Biochemist: Which surface of the target, a Streptomyces anti-sigma factor antagonist, does this nanobody cover?

The target is: MGSTPRCARGEPVNDLTVVTQQYTDRAFITVRGEMDLHSCPRLARAAAMIPLGGKRLYIDLSGVPFMDSSGLNLLIWLHRRLDAEGGLLSVTGLQSQPERLLHITETHTLLTTAAKSLA

The starting nanobody is: EVQLVESGGGLVQPGGSLTLSCAASGSSIIDYDLAWYRQAPGKKRELVAGILTDGNIVYMDSVKGRFTISRDNAKNSVYLQMNSLRAEDTAVYYCTAARKNSSTGRYERYWGQGTLVTVSS

In silico complex, binder last:
């Protein structure tokens, strides 16, 4: 029994490849594919599986050629959660379209900051 | 460098419609990503809608289905069609343009001075 693509409500799900690597004080998520409403739950689940308290989370988007507002909102949500728990989200590897989206929405600095200034 | 001037704001009843215009001068907008932002009294400025050079469009959730952003490169203008207006849409609306300078690698960002939209009975 094979599944075939469907129109309307059943349009094909955009598969997002998500690979995680965890270390004592940081974690990395590597993403490949398009980030939209249908694919972002895969990234959200991967991030939820990582104990985030106090850690730095790096999300490598070098495999992501396109991101819409759903993808952006997920990144902002993750940033806020990590910041509240004493960690830091850093997004790396932005391709042209996601980078332009982050710039026009004024979220580029928020999401690409690599380190907090020491007091 | 580009200069942006918004127009079309005003007083409108709930459920009404307005079209905002943003006329650009000094440079063509063809290479610019464009957006509308708004700021209500006492609140942070927030994105309303954006349209990238490749035609990709983003909306904040609360305006999706009610507002339409468009660009007309020949008229050097960007527009915001606002339908089914609500009291919470009351704000100063700002036009903005951004691009990566290919020579320096840095992003350039320009803002208009804003146009007031008031939705009130």
């Amino acid at each position: 029994m094979g599944s075939t693509p469907r129109c309307a409500r059943g349009e094909p799900v955009n598969d997002l490849t998500v690979v995680t690597q965890q270390y004592t004080d940081r974690a990395f998520i590597t993403v490949r594919g398009e980030m939209d409403l249908h694919s972002c739950p895969r990234l959200a689940r991967a991030a939820a599986m990582i104990p985030l308290g106090g850690k730095r989370l790096y999300i490598d988007l070098s495999g992501v050629p396109f991101m819409d507002s759903s993808g952006l909102n997920l990144l902002i949500w993750l940033h806020r959660r990590l910041d509240a728990e004493g960690g830091l989200l850093s997004v790396t590897g932005l391709q042209s379209q996601p980078e332009r989206l982050l710039h026009i929405t004024e979220t580029h600095t928020l999401l690409t900051t690599a380190a907090k200034s020491l007091a | 460098e580009v200069q942006l001037v918004e127009s079309g704001g005003g007083l409108v009843q709930p459920g009404g419609s307005l079209t905002l215009s943003c006329a650009a001068s000094g440079s063509s907008i063809i290479d610019y990503d464009l957006a509308w932002y708004r700021q209500a009294p006492g609140k942070k400025r927030e994105l309303v809608a954006g349209i990238l050079t490749d035609g990709n469009i983003v909306y904040m959730d609360s305006v999706k289905g009610r507002f339409t952003i468009s660009r007309d490169n020949a008229k050097n203008s960007v527009y915001l069609q606002m339908n089914s207006l609500r009291a919470e849409d009351t704000a100063v609306y700002y036009c903005t343009a951004a691009r990566k300078n290919s020579s320096t690698g840095r992003y350039e960002r320009y803002w208009g001075q804003g146009t007031l939209v008031t939705v009130s009975s």

Structural biologist: Mainly the target helix spanning Gln97 to Thr105, the loop residue Glu106 after it, and a neighbouring patch around Phe66 to Ser69. Numbering runs sequentially along each chain, without an antibody scheme. All structures and outcomes here are computed, and none has been checked by experiment.

Biochemist: Call the best design so far the template, and compare each candidate with it. What does Arg109→Gln do in the binder's CDR3?

Structural biologist: Arg109 forms a salt bridge with target Glu106, rests against Ile104, and hydrogen-bonds to the backbone of His103 and Ile104. With the edit, the modelled interaction gets weaker. Glutamine only grazes Ile104 and Glu106, so it probably gives up those bonds without supplying a replacement.

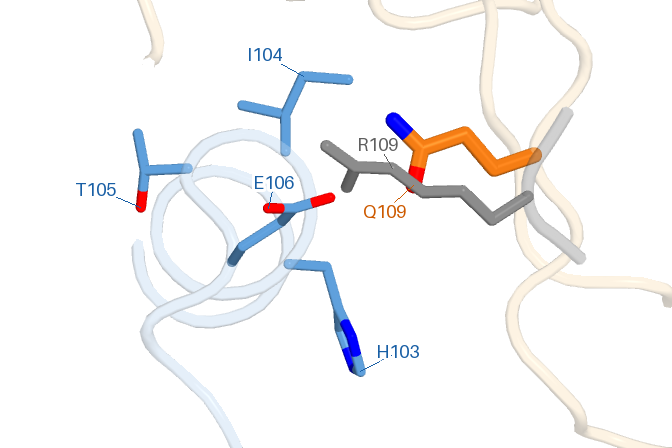
Arg109→Gln is shown with the old side chain gray, the new one orange, and target His103, Ile104, Thr105 and Glu106 blue. The close-ups each come from a single predicted structure, whose polar contacts are dashed; the text counts only contacts that most of the models share.

Biochemist: And Val58→Thr in CDR2?

Structural biologist: Val58 lies against target Ser69 and Leu101. This candidate is a poorer predicted binder. Threonine keeps only the Leu101 contact. It has nearly the shape of valine, but its hydroxyl may suit that hydrophobic neighbour less than a methyl does.

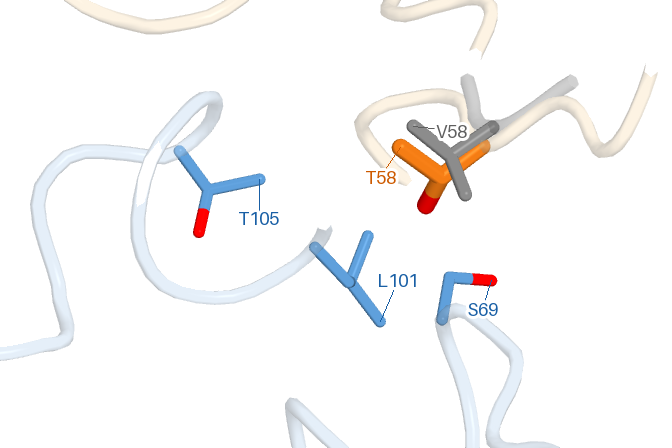
Val58→Thr is shown with target Ser69, Leu101 and Thr105.

Biochemist: What about Leu34→Ile in CDR1?

Structural biologist: Leu34 hardly reaches target Ile104. The edit is predicted to be tolerated, with little change, and the template keeps leucine. Isoleucine makes the same marginal contact, consistent with exchanging similar side chains that contribute little to the interface.

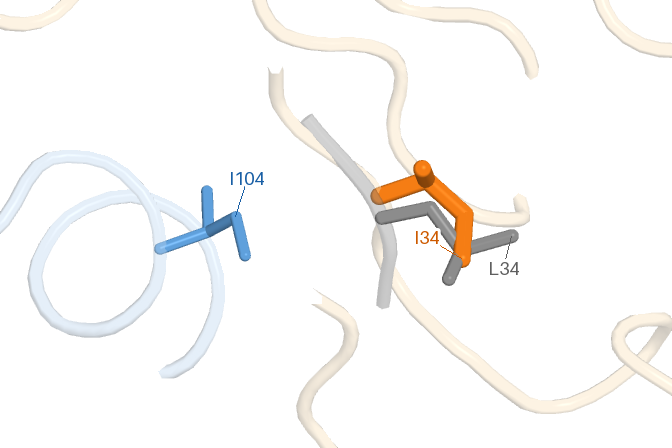
Leu34→Ile appears beside target Ile104.

Biochemist: How does Ile57→Thr fare in CDR2?

Structural biologist: Ile57 has no consistent contact with the target. The edit is predicted to strengthen binding, and Thr57 enters the template. Threonine merely brushes target Ser69, so the contacts don't explain the gain.

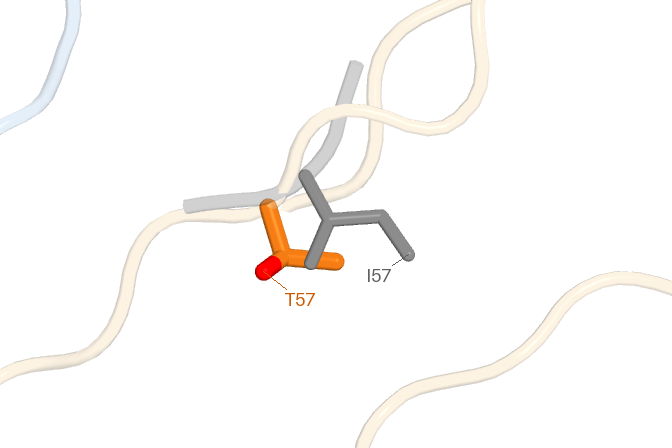
Ile57→Thr is shown with no target residue near enough to draw.

Biochemist: What happens with Tyr107→Asp in CDR3?

Structural biologist: Tyr107 lies across Glu99, Arg100 and His103 on the target helix. The modelled interaction gets much weaker. Aspartate retains just a faint contact with His103. Losing the broad ring probably costs packing, and a negative charge near Glu99 may add repulsion.

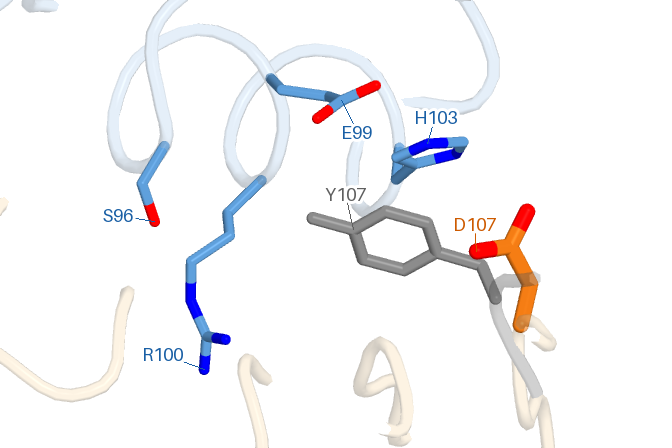
Tyr107→Asp is shown with target Ser96, Glu99, Arg100 and His103.

Biochemist: And Tyr107→Phe?

Structural biologist: The starting point is again tyrosine against target Glu99, Arg100 and His103. This candidate is a better predicted binder and becomes the template. Phenylalanine covers the same residues, suggesting that the ring does the useful work. Dropping the hydroxyl may spare the cost of stripping water from a polar group.

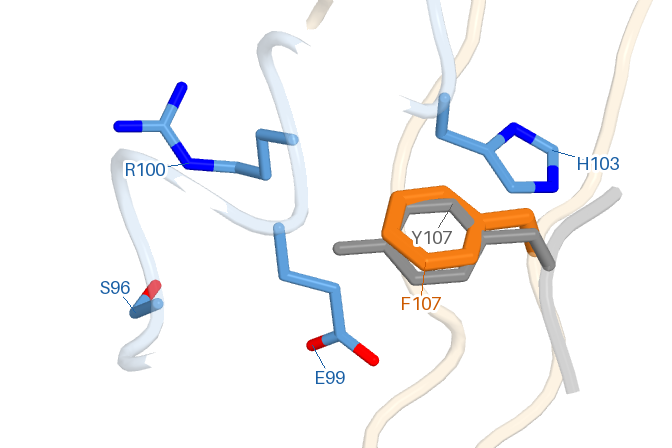
Tyr107→Phe is shown with target Ser96, Glu99, Arg100 and His103.

Biochemist: What does Arg109→Asn do?

Structural biologist: Arg109 still pairs with target Glu106 and bonds to the backbone of His103 and Ile104. Predicted binding is about unchanged, and arginine stays. Asparagine loses the salt bridge but hydrogen-bonds to His103, which glutamine does not. A hydrogen bond to this end of the helix may therefore suffice, although the two edits sit in different templates.

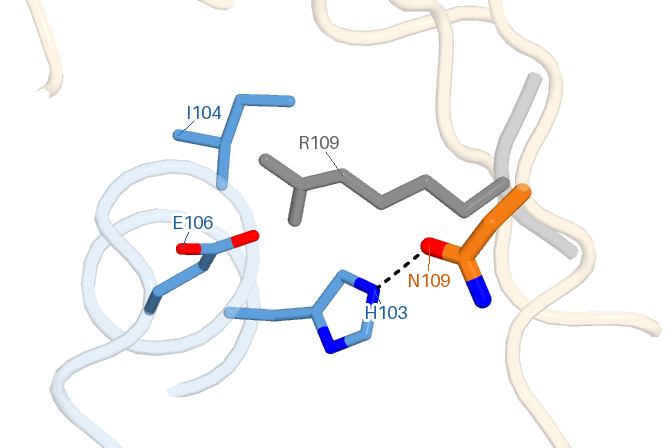
Arg109→Asn appears with target His103, Ile104 and Glu106.

Biochemist: How about Asp33→Trp in CDR1?

Structural biologist: Asp33 sits against target Arg100 and Ile104, forming a salt bridge with the arginine. The edit is predicted to be severely damaging. The nanobody has no reliable placement, so new contacts can't be described. Either the lost charge or the added bulk could be responsible.

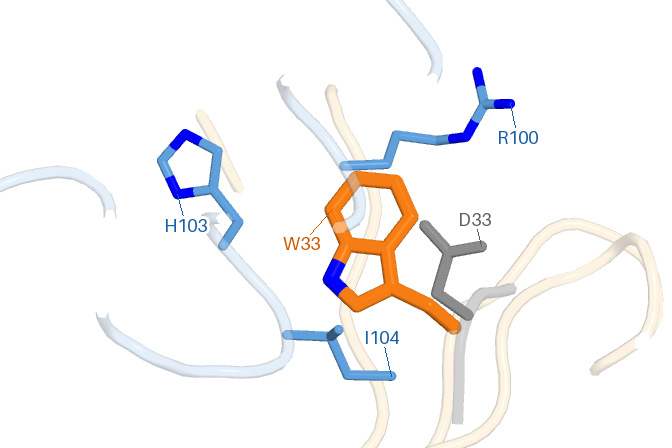
Asp33→Trp is shown with target Arg100, His103 and Ile104.

Biochemist: And Asp33→Gly?

Structural biologist: That removes the side chain meeting target Arg100 and Ile104. The result is a far poorer predicted binder, again with an uncertain pose. Glycine cannot crowd the site, so the missing salt bridge is a likelier shared cause, though extra backbone flexibility may contribute.

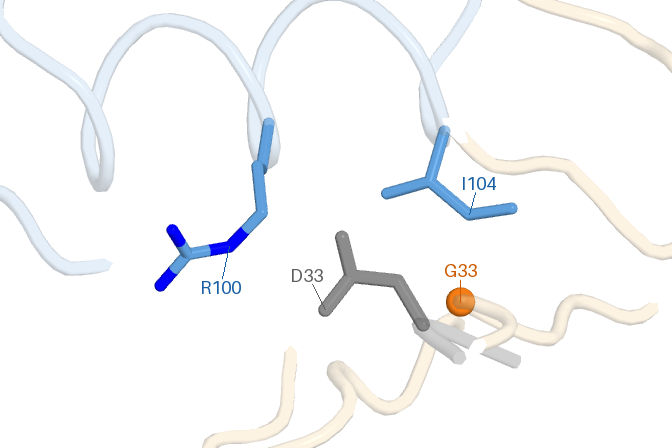
Asp33→Gly appears beside target Arg100 and Ile104.

Biochemist: What comes of Asn56→Thr in CDR2?

Structural biologist: In this template, Asn56 touches Phe66 and Asp68 in a target loop. The modelled interaction gets stronger, and Thr56 is carried forward. Threonine keeps only the Asp68 contact, so added contacts don't account for it. Its compact, branched side chain may suit the local shape of CDR2.

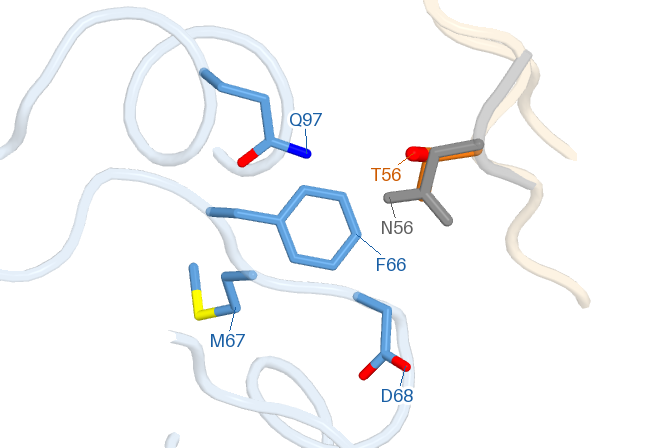
Asn56→Thr is shown with target Phe66, Met67, Asp68 and Gln97.

Biochemist: What about Leu52→Ala, also in CDR2?

Structural biologist: Leu52 now nestles against target Gln97 and Leu101. The edit is predicted to weaken binding greatly, and no dependable arrangement of the complex emerges. Alanine is probably too short to supply leucine's hydrophobic packing against the helix.

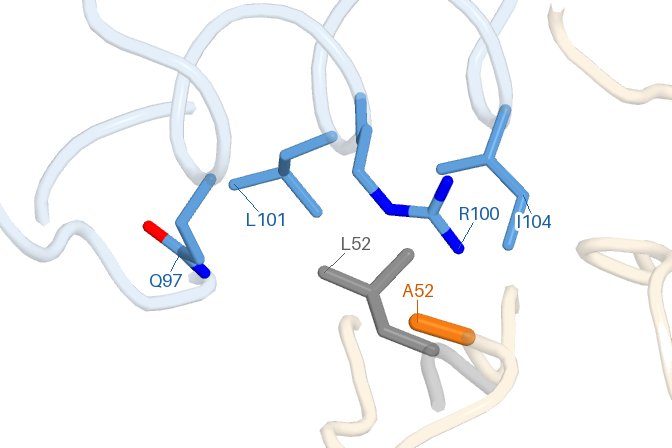
Leu52→Ala is shown with target Gln97, Arg100, Leu101 and Ile104.

Biochemist: How does Asp33→Tyr do?

Structural biologist: The template's aspartate pairs with target Arg100 and touches Ile104. With tyrosine, the modelled interaction gets far weaker, and the pose is unresolved. A hydroxyl can form hydrogen bonds, but on a large neutral ring it seems no substitute for a carboxylate.

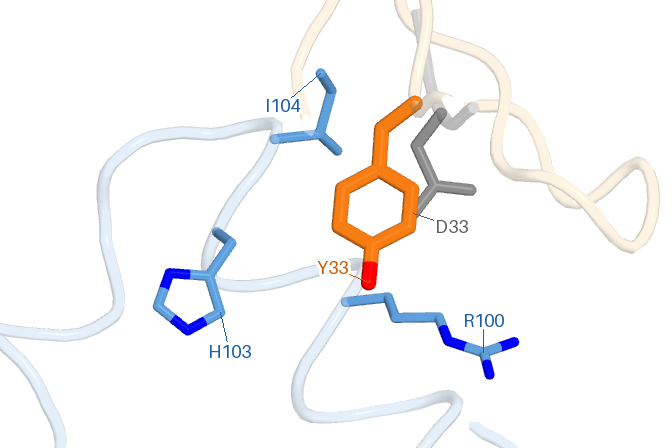
Asp33→Tyr appears with target Arg100, His103 and Ile104.

Biochemist: And Leu52→Tyr?

Structural biologist: This replaces the leucine resting on target Gln97 and Leu101. The candidate is a much poorer predicted binder, too uncertainly placed to assign contacts. Taken with alanine, it suggests a requirement for size and shape, with a methyl too small and a rigid phenol too bulky or polar.

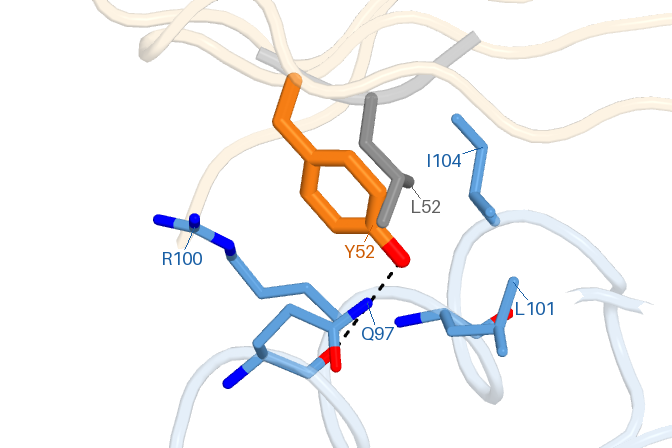
Leu52→Tyr is shown with target Gln97, Arg100, Leu101 and Ile104.

Biochemist: What does Asp33→Val do?

Structural biologist: Asp33 supplies the charge opposite target Arg100, next to Ile104. The edit is predicted to be highly damaging and leaves no trustworthy pose. Valine is close to aspartate in size, yet fares like the larger and smaller replacements. All lack the negative charge, which points to the salt bridge.

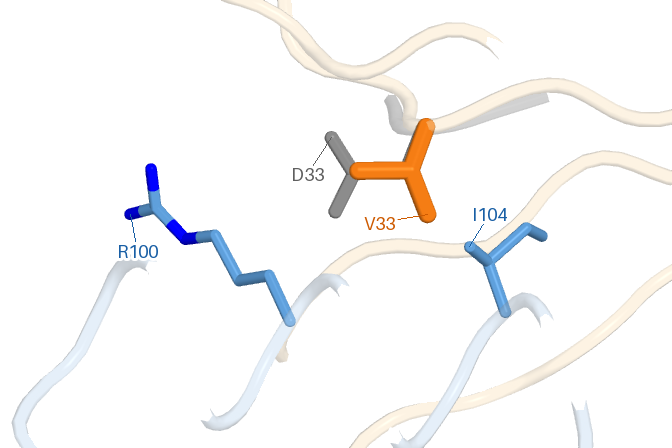
Asp33→Val appears beside target Arg100 and Ile104.

Biochemist: What about Phe107→Thr?

Structural biologist: Phe107 spans target Glu99, Arg100 and His103. The edit is predicted to weaken binding. Threonine, like aspartate, only skims His103. Since threonine is neutral, losing the ring appears costly even without charge repulsion.

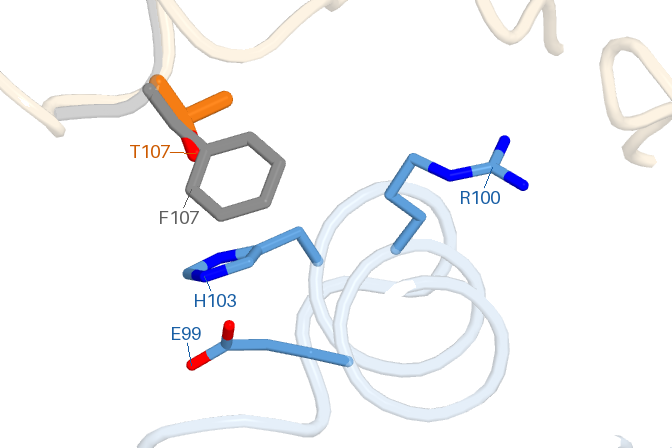
Phe107→Thr is shown with target Glu99, Arg100 and His103.

Biochemist: And Thr56→Tyr?

Structural biologist: Thr56 leans on target Asp68. This is a poorer predicted binder, so threonine stays. Tyrosine contacts target Phe66 and Asp68 and hydrogen-bonds to the Ser69 backbone, but binder Leu52 loses its contact with target Leu101. The larger residue may shift CDR2, gaining local contacts at the expense of more valuable packing.

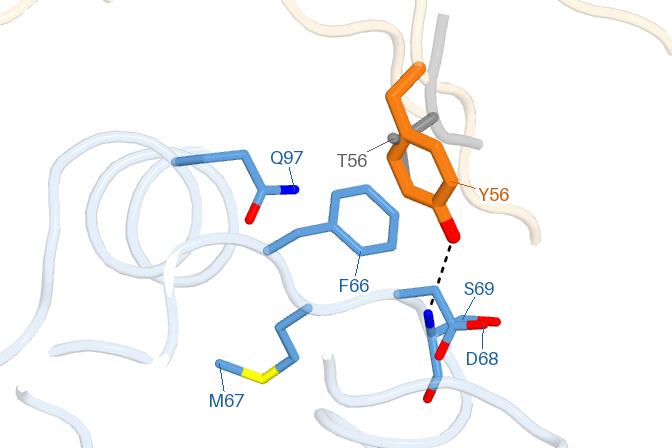
Thr56→Tyr is shown with target Phe66, Met67, Asp68, Ser69 and Gln97.

Biochemist: Which design ranks highest overall?

Structural biologist: The one carrying Asn56→Thr/Ile57→Thr/Tyr107→Phe. It is a far better predicted binder than the start, and its interface is modelled with confidence.

Its sequence is: EVQLVESGGGLVQPGGSLTLSCAASGSSIIDYDLAWYRQAPGKKRELVAGILTDGTTVYMDSVKGRFTISRDNAKNSVYLQMNSLRAEDTAVYYCTAARKNSSTGRFERYWGQGTLVTVSS

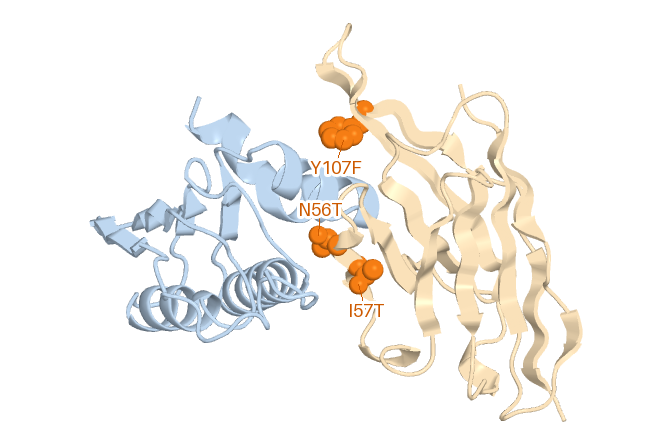
The whole complex is shown with the target pale blue, the binder pale orange, and the side chains from Asn56→Thr/Ile57→Thr/Tyr107→Phe as orange spheres.

Biochemist: So what does this target want from a binder?

Structural biologist: The predictions favor matched charges and close packing along its helix. That means a short acidic side chain, Asp33, opposite target Arg100; a medium aliphatic one, Leu52, against target Gln97 and Leu101; and an aromatic ring, preferably Phe107, across target Glu99, Arg100 and His103.

Around that core, they favor threonine at binder positions 56 and 57, valine over threonine at 58, and a side chain at 109 that hydrogen-bonds to the helix end, as arginine and asparagine do. Binder Tyr37 also bonds to the backbone of target Ile104 and Thr105, while binder Arg45 and Lys100 pair with target Glu106 and Glu99 respectively, though no edit tests their importance.

They disfavor neutral replacements for binder Asp33, much smaller or bulkier residues at 52, small polar residues at 107, glutamine at 109, and a large ring at 56, even when it adds contacts of its own.